# Fitting a nanobody to the helices of CGI-121

A surface that mixes greasy side chains with charged ones poses an awkward problem: a binder must cover the first without stranding the second away from water. This site on the archaeal kinase binding protein CGI-121 was such a surface, mostly helical, with leucines and a phenylalanine set among acids and arginines.

Every structure and outcome here was computed by a predictive model, not measured.

The target: MTEIAIVGATGHVDDPNKLINYLQNLKQGMGVPLNADLVCGRDHLLSATLHAIRSFERGENSSSNLSNEILIYASGERQFSKAVEKMGISRGCGRIAIVFLDCTNPEGIVREMGLLPDDSVLEFSVEKLKRFGVDESEISALSEAELTDVVLERVAFVDLIKK

The starting nanobody: QVQLQESGGGLVQPGGSLRLSCAASGRTFSIFGMGWFRQAPGKGREFVASIRSRGKSTDYTDSVKGRFTISRDNAKNTMYLQMNNLKPEDTATYYCARIYIFNGRTYDVDDSHWGQGTQVTVSS

Backbone model:
């Protein structure tokens, strides 16, 4: 059973490719970085990760590796290039979310990358949900407590659009 | 391999009650909306009720509103359907399934996991 840890971080990303490669080549486990400004709660990333793992187990994955599949589900996009554009980290990112898989020291790894652990970047907000691409008509039709289900539904919906 | 297991059906008189359960295995119960569906002999499978992944929002087909209550307990990986004031037309095999929701409505069903269901028979 894959162990999942989701960690928020603050700082400055000088070279996103080096950070991505570092997280993909850990001694144990792996990490997937995402732009936290699009992360609509810890459960958003937990759901994306579980859907990605399920997709691989069923042979229904649309990408060749789990990191990319997590990003696809988290973004609600069909194509990897659009998922990266929407939720990938870029030069100058200051608010990062990292999904760690089978990693024993996530906060230590965050500090090794020159970042500070800070889970507040994971917090849901209506502004993040709008940034994610949910229509204002849907947002206005639901209570704030109900809005946290919307991103989970968009993540699950990837099963239908990537076929 | 069975991922969803329905139980709790039976034979009951009109006006009676039953409580159905849908038990899930694995880690993915809480990441899906869930629904109850039913199929009478010679008919297609029809929607009965649905519940969003956090259990805060529900929907029902008109013929069961006020009589049936859907609920879920994500800690137990279980969904329920409380059926009260049962009628002969409720007679069917009842199935649970994962559903896909878009814009607050059930868009489609994950039909890869239809099980055997649980039989509900309402007769005098």
């Amino acid at each position: 059973m894959t162990e999942i840890a989701i960690v928020g971080a603050t700082g400055h990303v000088d070279d996103p490719n080096k950070l991505i490669n570092y997280l993909q080549n850990l001694k144990q486990g792996m990490g997937v970085p995402l732009n936290a400004d699009l992360v609509c709660g810890r459960d958003h990333l937990l759901s994306a990760t579980l859907h990605a793992i399920r997709s691989f187990e069923r042979g229904e994955n649309s990408s060749s590796n789990l990191s990319n599949e997590i990003l696809i589900y988290a973004s609600g996009e069909r194509q990897f290039s659009k998922a990266v554009e929407k939720m990938g980290i870029s030069r100058g990112c200051g608010r990062i979310a990292i999904v760690f898989l089978d990693c024993t020291n996530p906060e230590g790894i965050v500090r090794e990358m020159g970042l500070l652990p800070d889970d507040s970047v994971l917090e849901f907000s209506v502004e993040k949900l709008k940034r994610f691409g949910v229509d204002e008509s849907e947002i206005s039709a639901l209570s704030e407590a109900e809005l946290t289900d919307v991103v989970l539904e968009r993540v699950a919906f990837v099963d239908l659009i990537k076929k | 391999q069975v991922q969803l297991q329905e139980s709790g059906g039976g034979l009951v008189q009109p006006g009676g009650s039953l409580r159905l359960s849908c038990a899930a295995s694995g880690r993915t119960f809480s990441i899906f909306g869930m629904g109850w569906f039913r199929q009478a002999p010679g008919k297609g499978r029809e929607f009965v009720a649905s519940i969003r992944s956090r259990g805060k929002s529900t929907d029902y087909t008109d013929s069961v509103k006020g009589r049936f209550t859907i609920s879920r307990d994500n800690a137990k990986n279980t969904m329920y359907l409380q059926m009260n004031n049962l009628k002969p037309e409720d007679t069917a095999t009842y199935y649970c399934a994962r559903i896909y929701i878009f814009n607050g409505r059930t868009y489609d069903v994950d039909d890869s996991h239809w099980g055997q269901g649980t039989q509900v028979t309402v007769s005098s």

Numbering is sequential along each chain, not by an antibody scheme, and CDR1, CDR2 and CDR3 are the nanobody's binding loops. Each round altered the current lead, the best binder up to that point.

## Round 1: Gly31, Glu98 and Pro101

Glycine in place of Ile31, glutamate in place of Arg98 and proline in place of Ile101 left a far weaker predicted binder, with no reliable placement. Ile31 had covered the target's Ser47, Leu50 and His51, Ile101 had touched its Glu153, and Arg98 had crowded its like-charged Arg54. Lost packing may have outweighed any electrostatic relief.

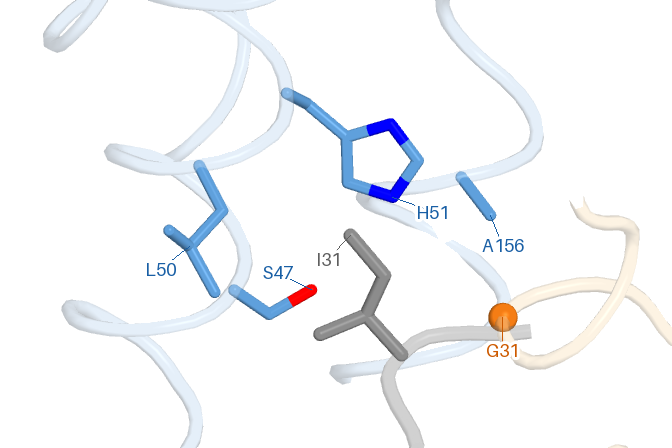
Glycine in place of Ile31, with the old residue gray, the new one orange and target Ser47, Leu50 and His51 blue. These views use one predicted model apiece and draw its polar contacts as dashes; the text goes by what most predictions agree on, which may be fewer bonds.

## Round 2: Thr103 and Phe107

With threonine in place of Asn103 and phenylalanine in place of Tyr107, the modelled hold loosened greatly. In CDR3, Asn103 had hydrogen-bonded to target Arg154, while Tyr107 had rested on target Phe157 and Leu160. No trustworthy structure emerged to explain why such mild substitutions cost so much.

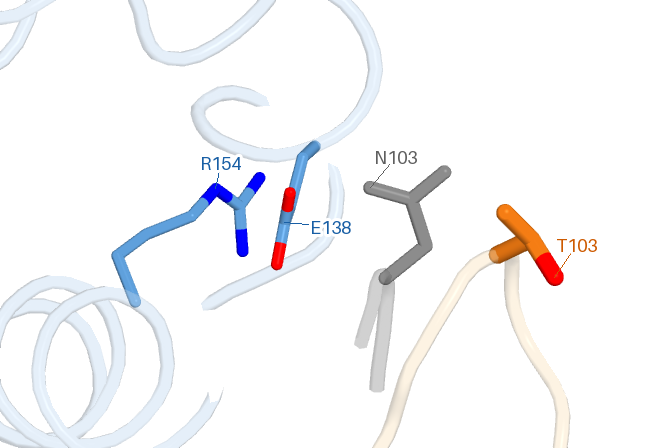
Threonine in place of Asn103, overlaid on the earlier pose near target Glu138 and Arg154.

## Round 3: Tyr27 and Lys31

For tyrosine in place of Arg27 and lysine in place of Ile31, the prediction was a large loss of affinity, with an uncertain pose. In CDR1, Arg27 had touched the target's Met1 and Leu50 and hydrogen-bonded to its Thr2 backbone. Losing that bond, or putting a charge where Ile31 had packed, could have been responsible.

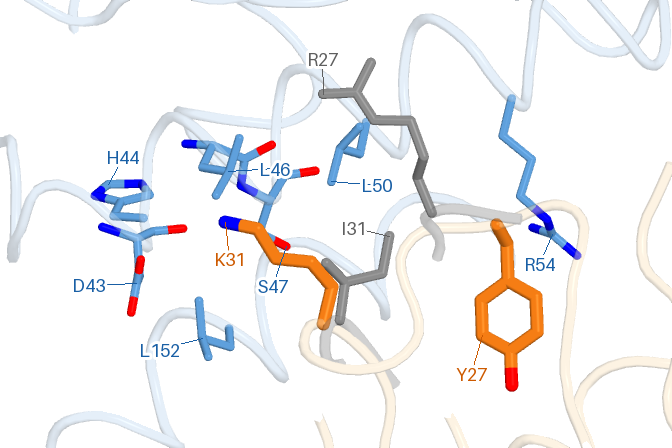
Tyrosine in place of Arg27 and lysine in place of Ile31, overlaid near target Ser47 and Leu50.

## Round 4: Val32 and Tyr103

When valine in place of Phe32 and tyrosine in place of Asn103 entered the current lead, predicted binding declined steeply and no clear complex formed. Phe32 had reached target His51, Arg54 and Ala156. Valine may have fallen short, or bulky tyrosine may have disrupted the hydrogen bond to target Arg154.

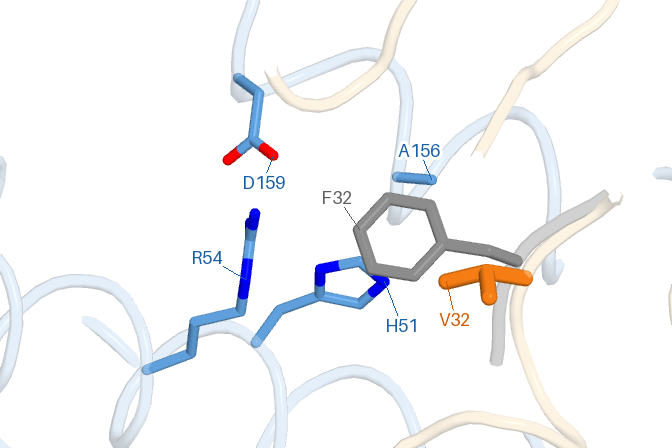
Valine in place of Phe32, superimposed beside target His51, Arg54 and Ala156.

## Round 5: Ser54 and Phe100

The variant with serine in place of Arg54 and phenylalanine in place of Tyr100 was predicted to be badly impaired, and could not be placed reliably. The substitutions removed two polar anchors: the binder's Arg54 had formed a salt bridge with target Asp43, and Tyr100 a hydrogen bond with target Asp159, presumably through its hydroxyl.

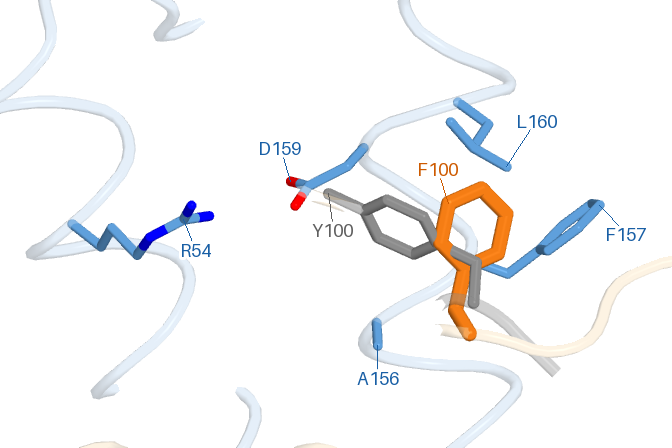
Phenylalanine in place of Tyr100, overlaid near target Phe157, Asp159 and Leu160.

## Round 6: Thr31 and Trp112

Threonine in place of Ile31 and tryptophan in place of Ser112 made a much weaker predicted binder with no settled pose. Threonine offered target Leu50 less greasy surface, while tryptophan may have been too large where Ser112 had only grazed target Arg58.

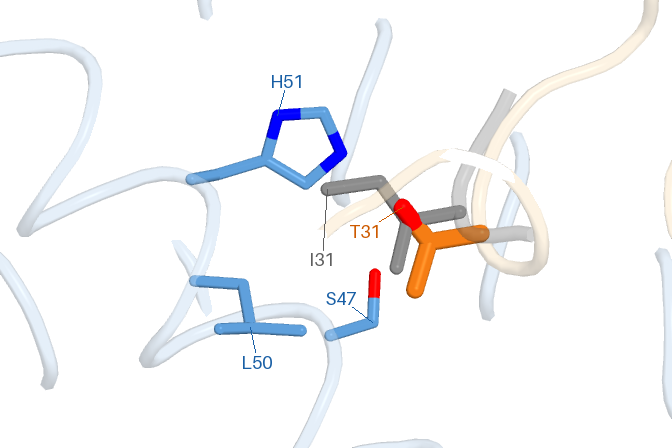
Threonine in place of Ile31, superimposed beside target Ser47, Leu50 and His51.

## Round 7: Gly98 and Ile102

With glycine in place of Arg98 and isoleucine in place of Phe102, the computed grip slackened sharply, leaving the geometry uncertain. The Phe102 ring had lain against target Arg154 and Phe157. Isoleucine lacked that flat face, and glycine may have made the base of CDR3 too flexible.

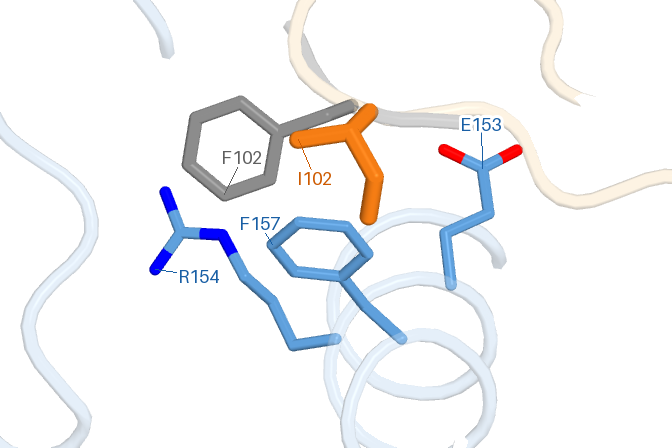
Isoleucine in place of Phe102, with target Glu153, Arg154 and Phe157.

## Round 8: Asn32 and Lys52

The predicted outcome of asparagine in place of Phe32 and lysine in place of Arg52 was a large affinity loss, without a credible complex. Lysine kept the charge that had paired with target Glu153, but perhaps not the geometry. Asparagine offered little to replace the ring against target His51 and Ala156.

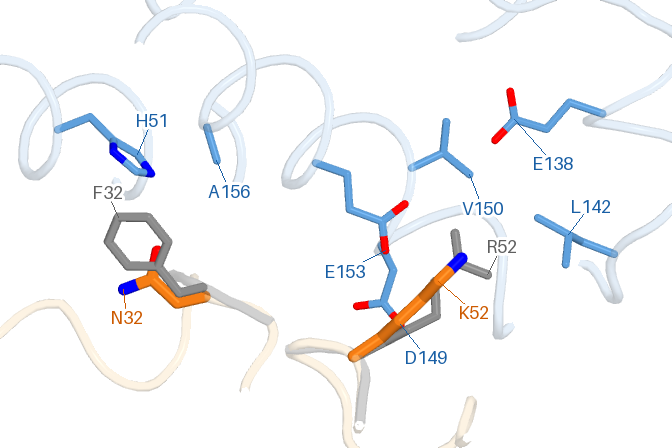
Asparagine in place of Phe32 and lysine in place of Arg52, overlaid near target His51 and Glu153.

## Round 9: Phe31, Leu32 and Ile53

When phenylalanine in place of Ile31, leucine in place of Phe32 and isoleucine in place of Ser53 were introduced, predicted binding improved. This became the current lead.

Phe31 kept the target's Ser47 and Leu50, left His51, and reached Asp43, Leu46 and Leu152. In CDR2, Ile53 exchanged a hydrogen bond to target Asp149 for packing against target Leu152 and Glu153. Leu32 only brushed the old ring's partners.

Elsewhere, binder Thr28 gained contact with target Leu50 and His51, while Tyr100 lost its hydrogen bond to target Asp159 and Asp110 its salt bridge to target Arg54. Broader hydrophobic coverage plausibly outweighed the losses, though no substitution was tested alone.

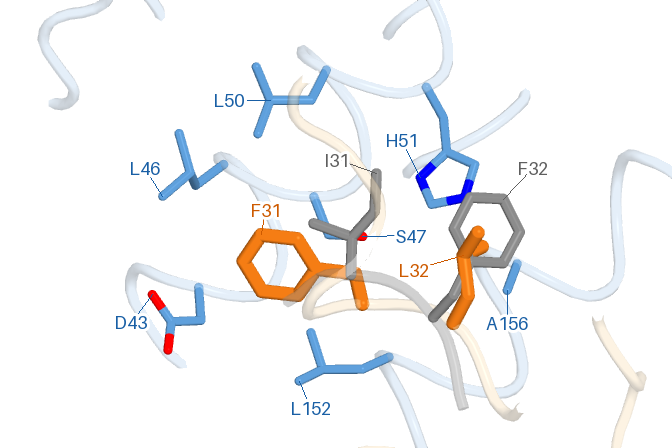
Phenylalanine in place of Ile31 and leucine in place of Phe32, with target Leu46, Leu50, His51 and Leu152.

## Round 10: Pro32 and Tyr57

For proline in place of Leu32 and tyrosine in place of Ser57, the computed verdict was a severely impaired binder with no dependable pose. Both old residues had touched only lightly, Ser57 at target Glu146, so contacts explained little. Proline may have distorted CDR1.

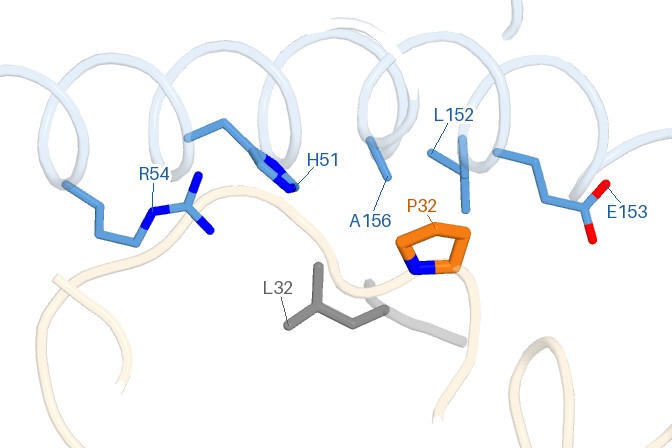
Proline in place of Leu32, superimposed beside target His51, Arg54 and Ala156.

## Round 11: Lys27 and Trp100

Lysine in place of Arg27 and tryptophan in place of Tyr100 left a weaker predicted binder. Lys27 retained the target's Leu50 but lost Met1 and the Thr2 backbone bond. Trp100 kept tyrosine's packing and added a hydrogen bond to the backbone of target Ala156. The visible losses lay at position 27, though tryptophan could also have contributed.

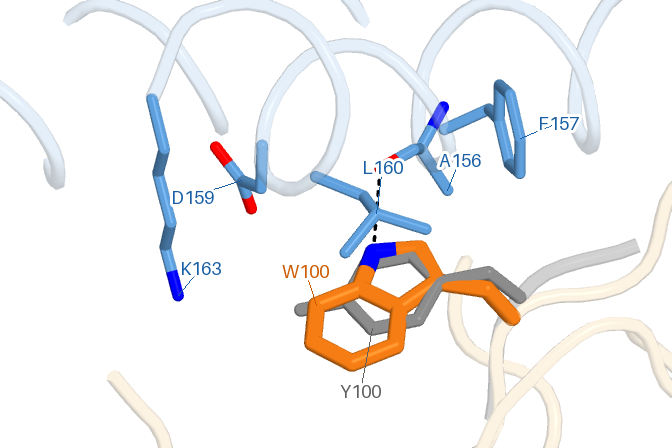
Tryptophan in place of Tyr100, with target Ala156, Phe157, Asp159 and Leu160.

## Round 12: Ser53 and Arg101

With serine in place of Ile53 and arginine in place of Ile101, the predicted hold loosened drastically and the pose became unreliable. Both isoleucines had leaned on target Glu153, and Ile53 on target Leu152 too. Offering the glutamate an opposite charge apparently could not replace that packing.

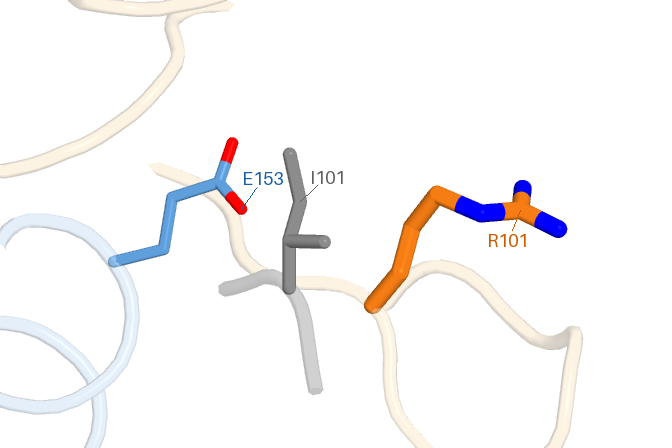
Arginine in place of Ile101, overlaid near target Glu153.

## Round 13: Glu98 and Arg107

Glutamate in place of Arg98 and arginine in place of Tyr107 brought a predicted gain of affinity, and both were carried forward.

Arg98 had paired with the target's Asp159 and bonded to its Ala156 backbone, but sat near its positive Arg54. Glu98 reversed the arrangement, bridging to that arginine while lying close to the aspartate. Arg107 kept target Phe157 but released Leu160, which binder Asp108 picked up. Binder Asp110 also paired with target Lys163, and His113 met target Arg58.

The charge reversal may have helped, although it was not isolated. Its presence here suggested that round 1 had suffered from the accompanying substitutions.

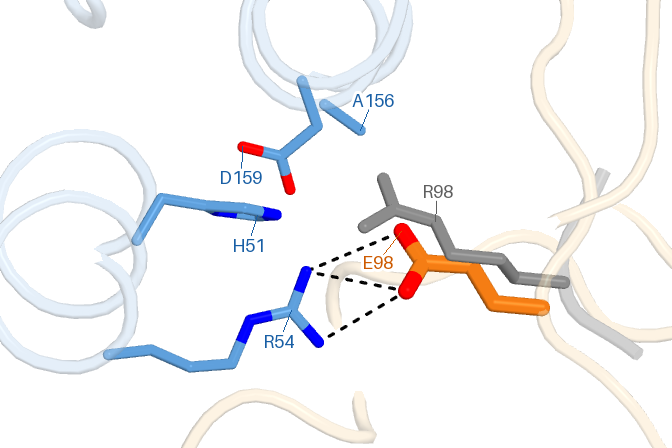
Glutamate in place of Arg98, with target Arg54 and Asp159.

## Round 14: Ala53 and Asn100

When the current lead received alanine in place of Ile53 and asparagine in place of Tyr100, modelled binding fell sharply, with no convincing placement. Ile53 had covered target Leu152 and Glu153, and Tyr100 target Phe157, Asp159 and Leu160. Smaller side chains probably left both patches underfilled.

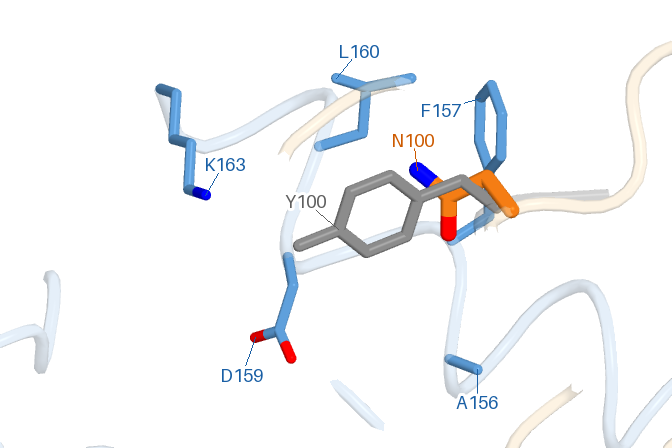
Asparagine in place of Tyr100, superimposed beside target Phe157, Asp159 and Leu160.

## Round 15: Ile28, Arg32 and Phe52

The variant carrying isoleucine in place of Thr28, arginine in place of Leu32 and phenylalanine in place of Arg52 was predicted to bind far worse, its pose unresolved. Thr28 had touched target Arg54, and Leu32 target His51. Arginine may have been repelled there, and phenylalanine could not keep the salt bridge to target Glu153.

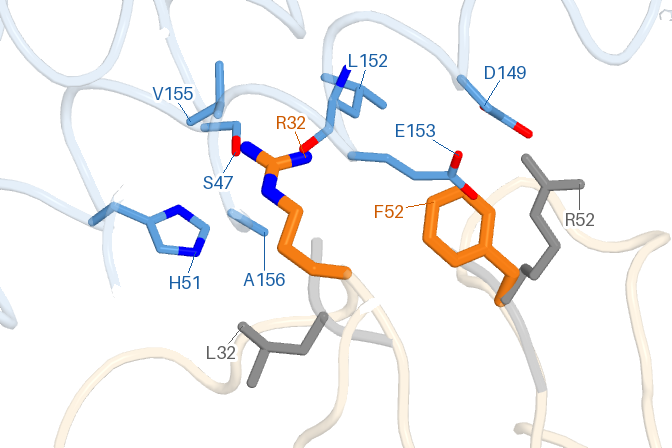
Arginine in place of Leu32 and phenylalanine in place of Arg52, overlaid near target His51 and Glu153.

## Round 16: Glu54 and Tyr102

Glutamate in place of Arg54 and tyrosine in place of Phe102 produced a far weaker predicted binder that found no firm position. The binder's Arg54 had bridged target Asp43 and Asp149, so glutamate probably turned attraction into repulsion. Tyrosine's added hydroxyl, near target Arg154 and Phe157, could not be judged separately.

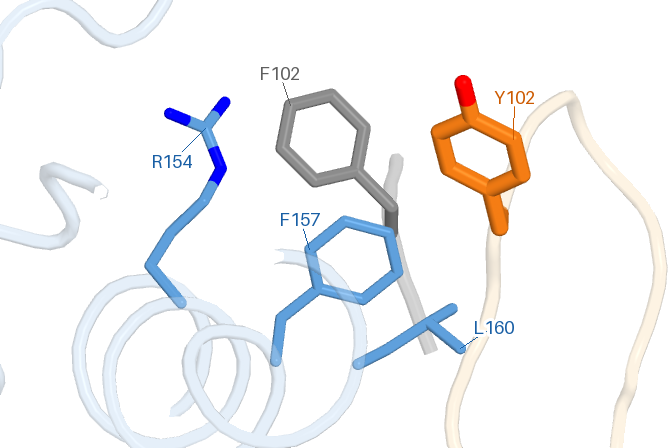
Tyrosine in place of Phe102, superimposed beside target Arg154, Phe157 and Leu160.

## Round 17: Ala32 and Pro107

With alanine in place of Leu32 and proline in place of Arg107, the predicted hold tightened, and this became the current lead.

Neither new residue touched the target steadily, whereas Leu32 had met target His51 and Arg107 target Phe157. Binder Lys56 also lost a salt bridge to target Asp149. However, Tyr100 regained target Ala156 and its hydrogen bond to target Asp159, and Asp110 settled against target Leu160. The benefit was probably indirect, through better seating of the loops.

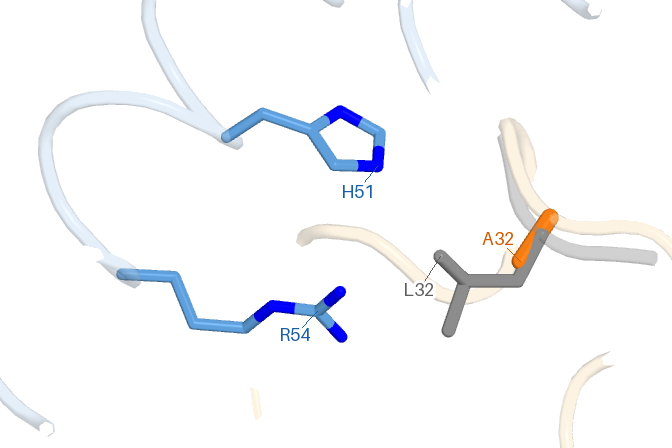
Alanine in place of Leu32, with target His51 and Arg54.

## Round 18: Trp100 and Leu101

For tryptophan in place of Tyr100 and leucine in place of Ile101, the predicted outcome was a loss of affinity. Both kept their predecessors' contacts, and Trp100 added a bond to the backbone of target Ala156. Yet binder Asp110 lost target Leu160, and Ser112 its hydrogen bond to target Lys163, suggesting a costly shift further along CDR3.

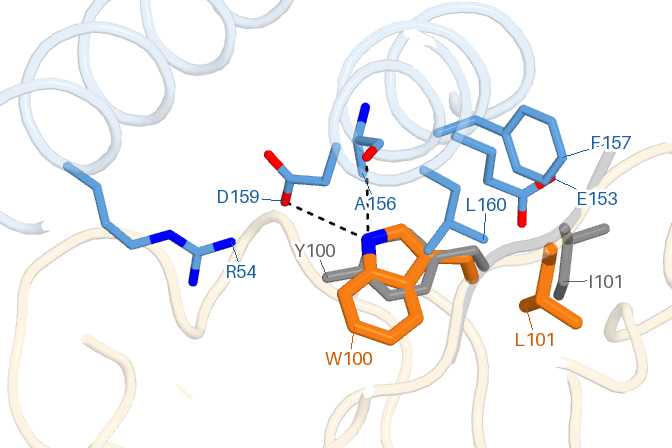
Tryptophan in place of Tyr100 and leucine in place of Ile101, with target Glu153, Ala156 and Asp159.

## What this target wants

The best design came from round 17 and was predicted to bind far better than the start. It carried Phe31, Ala32, Ile53, Glu98 and Pro107.

Its sequence: QVQLQESGGGLVQPGGSLRLSCAASGRTFSFAGMGWFRQAPGKGREFVASIRIRGKSTDYTDSVKGRFTISRDNAKNTMYLQMNNLKPEDTATYYCAEIYIFNGRTPDVDDSHWGQGTQVTVSS

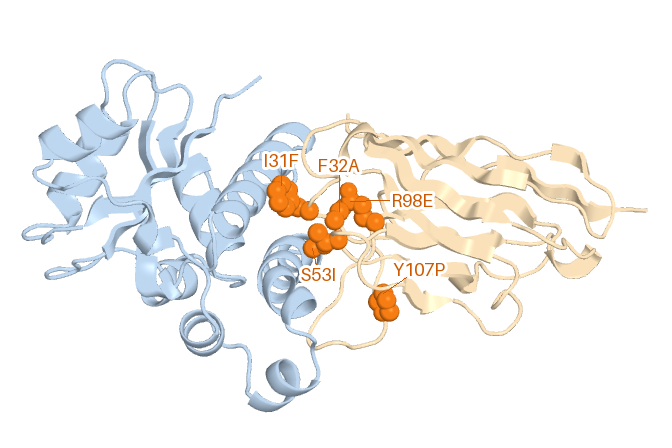
The final complex, with the target pale blue, the binder pale orange and side chains that differ from the start as orange spheres.

The predictions favored hydrophobic cover: an aromatic at binder position 31 over target Leu46, Leu50 and Leu152, isoleucines at 53 and 101 against target Glu153, and the rings of Tyr100 and Phe102 on target Phe157.

Around these they favored matched polar partners, with binder Arg52 facing target Glu153, binder Arg54 facing target Asp43 and Asp149, binder Glu98 facing target Arg54, and binder Arg27 reaching the target's Thr2 backbone. Positions 32 and 107 needed no steady contact of their own.

They disfavored variants with small or polar residues at 31, a shortened Ile53, or replacements for the interface arginines 27, 52 and 54 or for residues 100 to 102. Because substitutions always came in groups, each of these preferences remains an inference.